Designing a minibinder against an HNH endonuclease

The target is an HNH endonuclease from Pseudomonadota: MFLKKQHLMESIGAECNNWRNNWSYVQHQKKMVIFGAWDYQTDNDKALILHKDWQTKDGRKQPGYTEAIKHIEFLKQGYELYTFSQENISGDDENPKVGTIGQDVERRVLKFIDGGWYAYKDDYLYLPDEIEYSELKYHEGSRKLIQVNAYERNRDAREKCIKIHGAICKACGFDFERTYGEHGKGFIHVHHIVPISLIGKRYVVNPETDLIPLCPNCHAMVHRYKDNELGLDALKALILS

The starting binder is: DDVPELFGELAELARAVEDYPTFVRRARAIVERYRPRLDPELDPQVRRYFRSYLAHAEGVFARRARERRRR

All structures and binding effects described here are computed predictions, not laboratory measurements.

1. In the starting binder, Val3 rests against the target's Leu198, and Arg48 hydrogen-bonds to the backbone of the target's Glu229. What do V3F and R48H do? Predicted binding stays about the same. Phe3 and His48 keep those contacts, so both sites seem to tolerate other side chains. The starting design remains the parent, the best design so far and the basis of the next round.

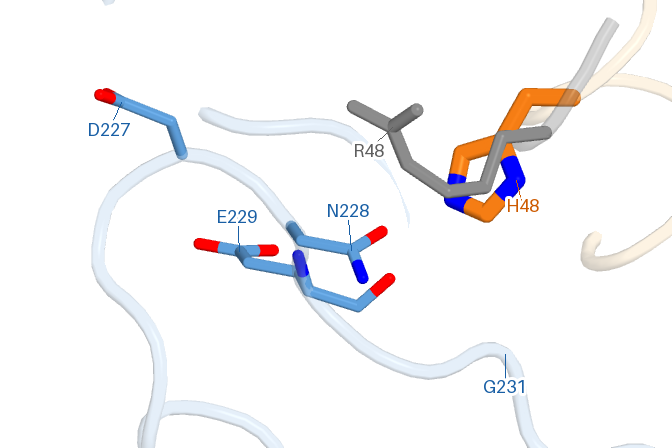
R48H near target Asn228 and Glu229, with the old side chain gray, the new one orange and target residues blue. Each close-up shows one of several predicted models, with close polar atoms joined by dashes; the text goes by what most predictions agree on, which may be fewer bonds.

2. Binder Ala11 grazes the target around Tyr203 and Asp210, while His56 lies against Ile193, Thr209 and Ile212 and hydrogen-bonds to the backbone of Glu208 and Leu211. How do A11F and H56F fare? The variant is predicted to bind worse and is dropped. It has no reliable pose. Phenylalanine cannot make histidine's hydrogen bonds, though crowding at position 11 could also be responsible.

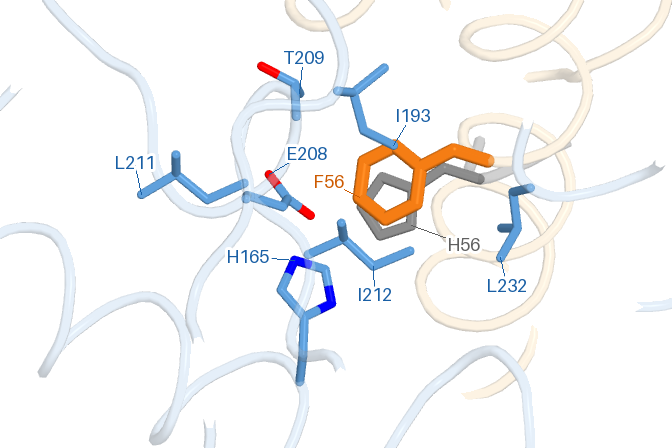
H56F among target Ile193, Glu208, Thr209, Leu211 and Ile212.

3. Binder Tyr49 covers the target's Val194, Pro195 and Leu198, and Ser52 brushes Ile193, Gly231 and Leu232. What follows from Y49H and S52A? The prediction hardly moves, and the parent stays. His49 loses Val194 but reaches Glu229 and hydrogen-bonds to the Ile193 backbone, perhaps an even trade. Ala52 remains peripheral.

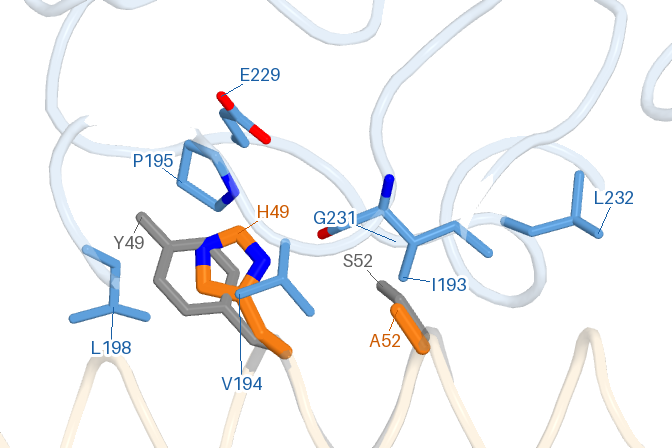
Y49H and S52A near target Ile193, Pro195, Leu198 and Glu229.

4. Binder Pro4 touches the target's Ile199, and Gly8 scarcely reaches Tyr203. What is the effect of P4L and G8Q? This design is predicted to bind better and becomes the parent. Leu4 meets Arg202 and Tyr203, Gln8 also lies against Tyr203, and binder Val3 and Phe7 pick up Ile199. Fuller coverage of the tyrosine ring, or a steadier helix without proline and glycine, may explain the gain; neither change is tested alone.

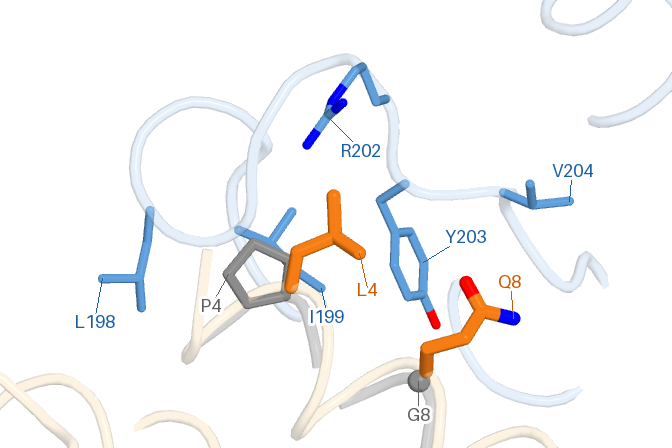
P4L and G8Q beside target Ile199, Arg202 and Tyr203.

5. Binder Val3 now contacts the target's Leu198 and Ile199, and Gln8 contacts Tyr203. Where do V3I and Q8R lead? Binding is expected to be much the same, so neither is kept. Ile3 has the same partners as valine. Arg8 stays on Tyr203 and adds a hydrogen bond to the Arg202 backbone, which may be worth little where water can compete.

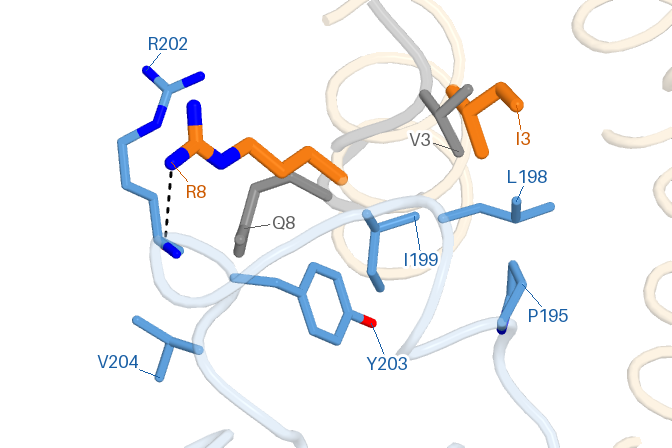
V3I and Q8R near target Leu198, Ile199, Arg202 and Tyr203.

6. Binder Tyr49 spans the target's Val194, Pro195 and Leu198 and now hydrogen-bonds to Glu229, while Ser52 makes only glancing contact. What happens with Y49V and S52G? Predicted binding is essentially unchanged, and the parent stands. Val49 loses Glu229 but retains the hydrophobic patch, and Gly52 contributes little contact. New interactions, including binder Arg51's salt bridge to target Asp233, may compensate.

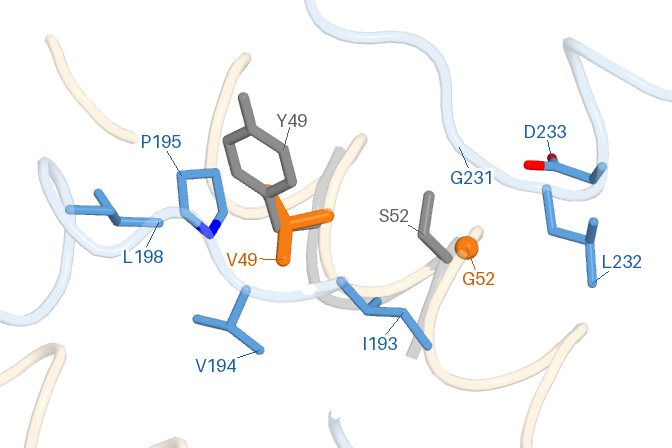
Y49V and S52G near target Val194, Pro195, Leu198 and Leu232.

7. Binder Asp1 lies at the fringe of the target's Ile199 and Arg202, and Tyr53 both touches and hydrogen-bonds to Thr209. What comes of D1N and Y53K? The pair is predicted to bind far worse and is discarded. No dependable pose emerges. Since Asp1 makes so little contact, replacing the tyrosine ring with a flexible, charged chain is the likelier cause.

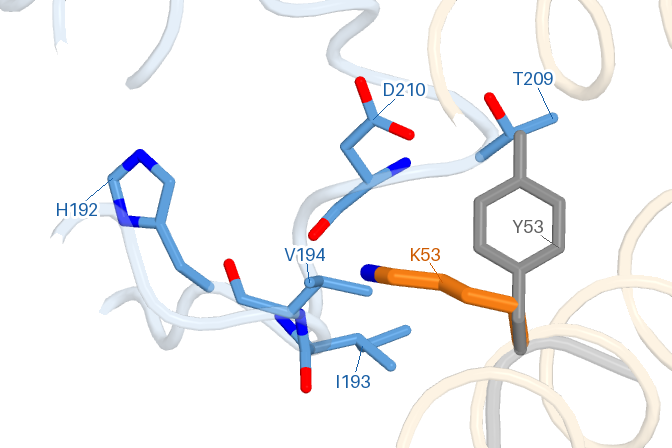
Y53K, overlaid on the parent's pose, near target Ile193, Thr209 and Asp210.

8. Binder His56 hydrogen-bonds to the target backbone at Glu208 and Leu211, and Arg63 forms a salt bridge with Glu208. How does the design respond to H56N and R63F? It is predicted to bind worse, and the parent is retained. The pose is uncertain, but asparagine may be too short to replace histidine, and phenylalanine cannot form a salt bridge. Either could account for the decline.

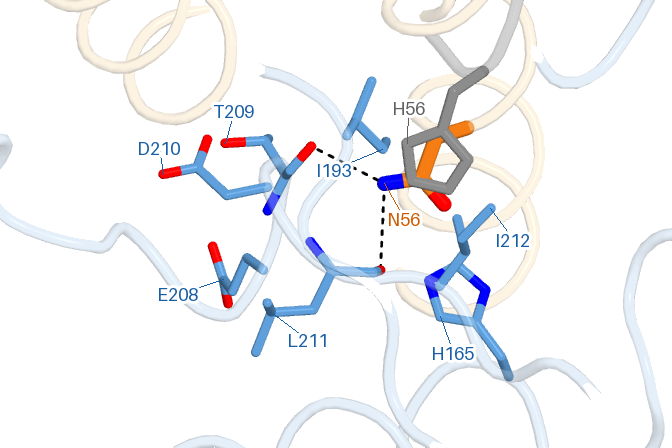
H56N among target Ile193, Glu208, Leu211 and Ile212.

9. Binder Val60 sits against the target's Glu208 and Thr209, and Arg64 pairs with the charge of Glu208. What do V60A and R64K bring? The model predicts far worse binding, so both are set aside. Without a trustworthy pose, the reason is tentative: alanine fills less space, and lysine keeps the charge but lacks arginine's forked grip on a carboxylate.

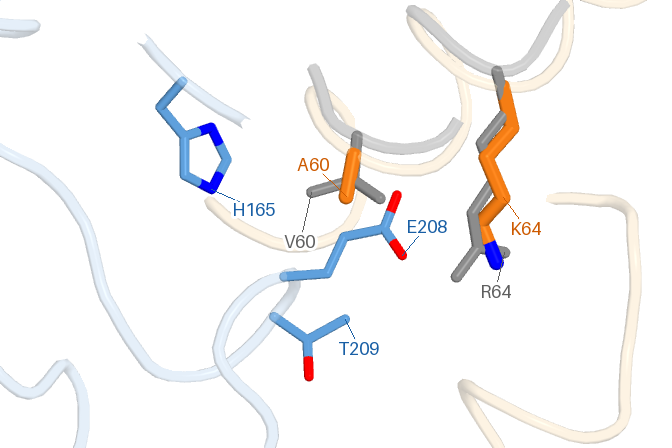
V60A and R64K beside target Glu208 and Thr209.

10. Binder Gln8 lies along the target's Tyr203. What does Q8Y do by itself? The variant is predicted to bind worse, and glutamine stays. There is no convincing pose to inspect. Since glutamine and arginine both fit here, a rigid ring may be harder to accommodate than a flexible chain.

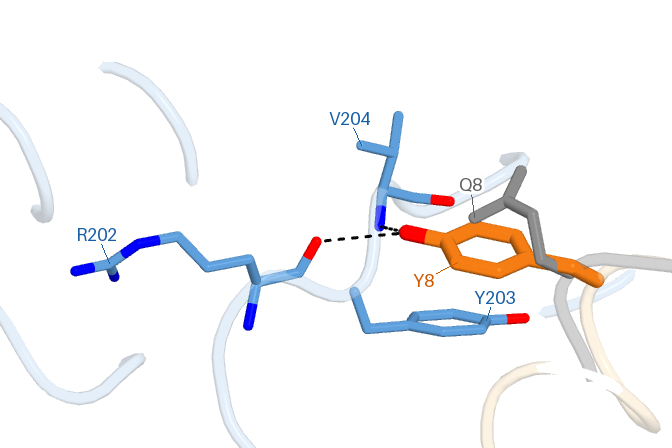
Q8Y near target Arg202, Tyr203 and Val204.

11. Binder Asp1 only skims the target, whereas Val60 contacts Glu208 and Thr209. How do D1M and V60Y turn out? Together they are predicted to bind far worse and are not adopted. The model cannot place this binder with confidence. Tyrosine may be too bulky at position 60; with round 9, this suggests a snug site, although neither round isolates it.

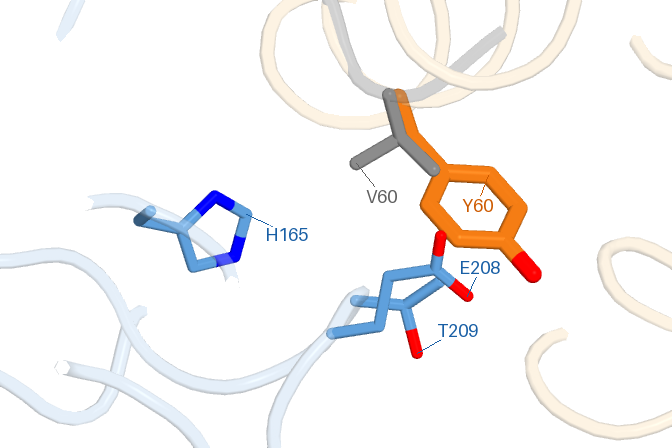
V60Y, overlaid on the parent's pose, near target His165, Glu208 and Thr209.

12. Binder Ala55 touches the target's Asp233. What is the result of A55F? It is predicted to bind better and is carried forward. Phe55 keeps Asp233 and extends to Leu232 and Lys236. The ring probably buries nonpolar surface on this target helix that alanine cannot reach, and here the gain belongs to a single change.

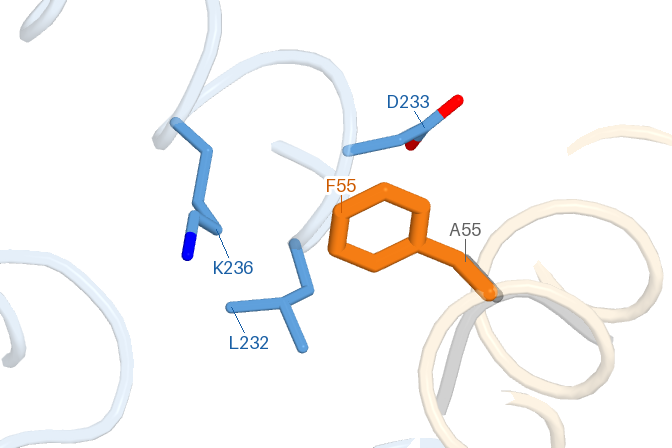
A55F beside target Leu232, Asp233 and Lys236.

13. Binder Ala11 lightly touches the target's Tyr203, Asn206 and Thr209, and Tyr49 contacts Val194, Pro195, Leu198 and Glu229. What do A11Q and Y49W yield? This design is predicted to bind far better and becomes the parent. Gln11 hydrogen-bonds to Tyr203, Asp210 and the Val204 backbone and rests on Asn206, while Trp49 keeps only Pro195. Binder Asp1 also gains a salt bridge to target Lys201. Glutamine's amide, both donor and acceptor, suits this polar site and plausibly drives the gain, but the two changes are not separated.

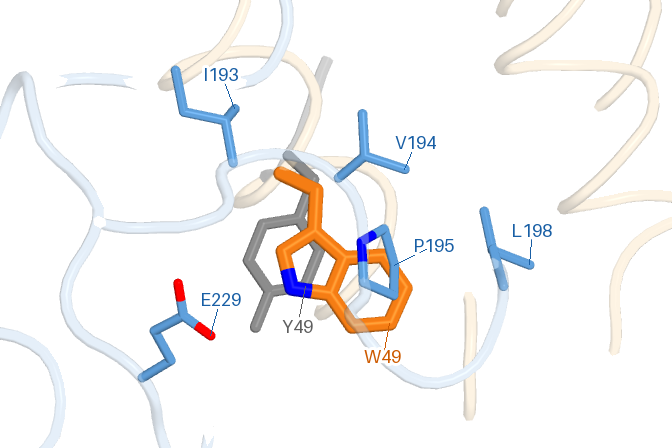
Y49W near target Val194, Pro195, Leu198 and Glu229.

14. Binder Val3 leans on the target's Leu198. What difference does V3A make? Predicted binding is worse, so valine remains. Ala3 hardly reaches Leu198, and binder Val60 loses target Thr209. With phenylalanine and isoleucine tolerated earlier, position 3 seems to need a hydrophobic side chain of at least valine's size.

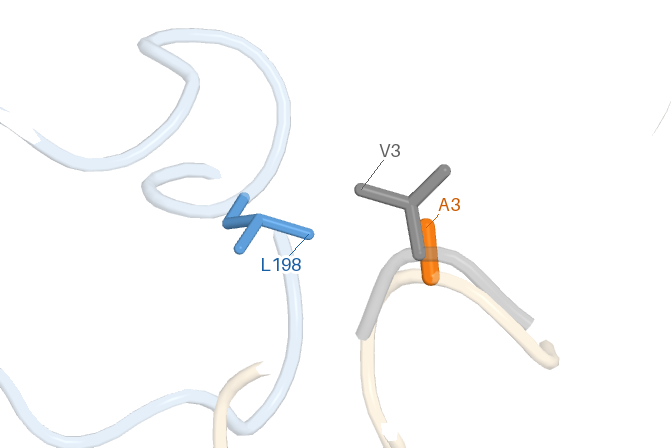
V3A beside target Leu198.

15. Binder Asp1 now pairs with the target's Lys201, and Tyr53 lies against Ile193, Val194 and Thr209, hydrogen-bonding to Thr209 and Asp210. What do D1N and Y53K do in this parent? They are again predicted to bind far worse and are rejected. Asn1 trades its salt bridge for a hydrogen bond to the Leu198 backbone. Lys53 keeps Ile193, bonds to the Thr209 backbone and forms a salt bridge with Asp210, but loses the packing on Val194 and Thr209. The new polar contacts apparently cannot make up for the lost ring and Lys201 pairing.

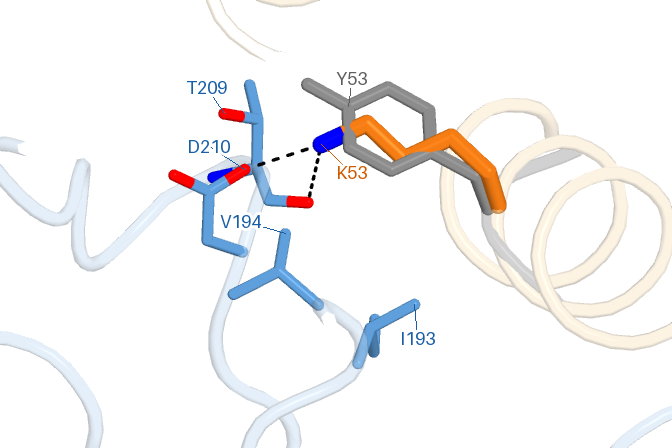
Y53K among target Ile193, Val194, Thr209 and Asp210.

16. Binder Phe7 covers the target's Val194, Pro195, Leu198 and Tyr203, and Arg63 touches Ile164 and pairs with Glu208. What happens with F7L and R63K? The variant is predicted to bind far worse, leaving the parent in place. Leu7 keeps only Val194 and Tyr203, Lys63 loses the salt bridge, and binder Asp1 and Gln8 lose their target partners. Both replacements probably lack the necessary reach, though their shares are unknown.

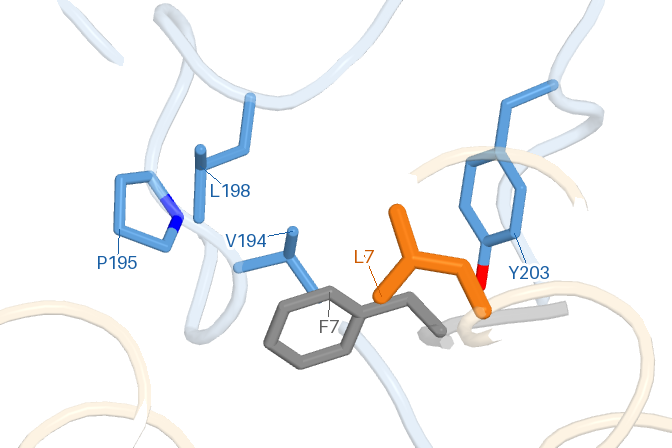
F7L among target Val194, Pro195, Leu198 and Tyr203.

The best design comes from round 13, carries P4L, G8Q, A11Q, Y49W and A55F, and is predicted to bind far better than the start. Its sequence is: DDVLELFQELQELARAVEDYPTFVRRARAIVERYRPRLDPELDPQVRRWFRSYLFHAEGVFARRARERRRR

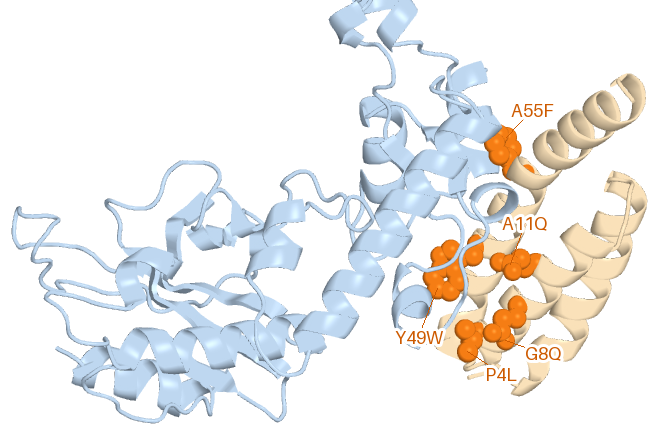
The final complex, with the target pale blue, the binder pale orange and side chains that differ from the start as orange spheres.

For the binder's first helix, the predictions favor hydrophobic cover of the target's Val194, Pro195, Leu198 and Tyr203, supplied by Val3, Leu4 and Phe7. They also favor a flexible side chain at position 8 and glutamine at 11, within hydrogen-bonding reach of the target's Tyr203, Val204 and Asp210.

On the binder's third helix, they favor Tyr53 and His56, which combine ring packing with hydrogen bonds to target residues 208 to 211, and Phe55 against the target's Leu232 and Lys236. Compact Val60 and arginines at 63 and 64 suit target Glu208. Binder positions 48, 49 and 52 appear more forgiving.

The clearest things to avoid, by these predictions, are alanine at binder position 3 and tyrosine at 8. Paired changes also argue against shrinking Phe7, replacing Tyr53 or His56, resizing Val60, or substituting lysine for the arginines facing Glu208.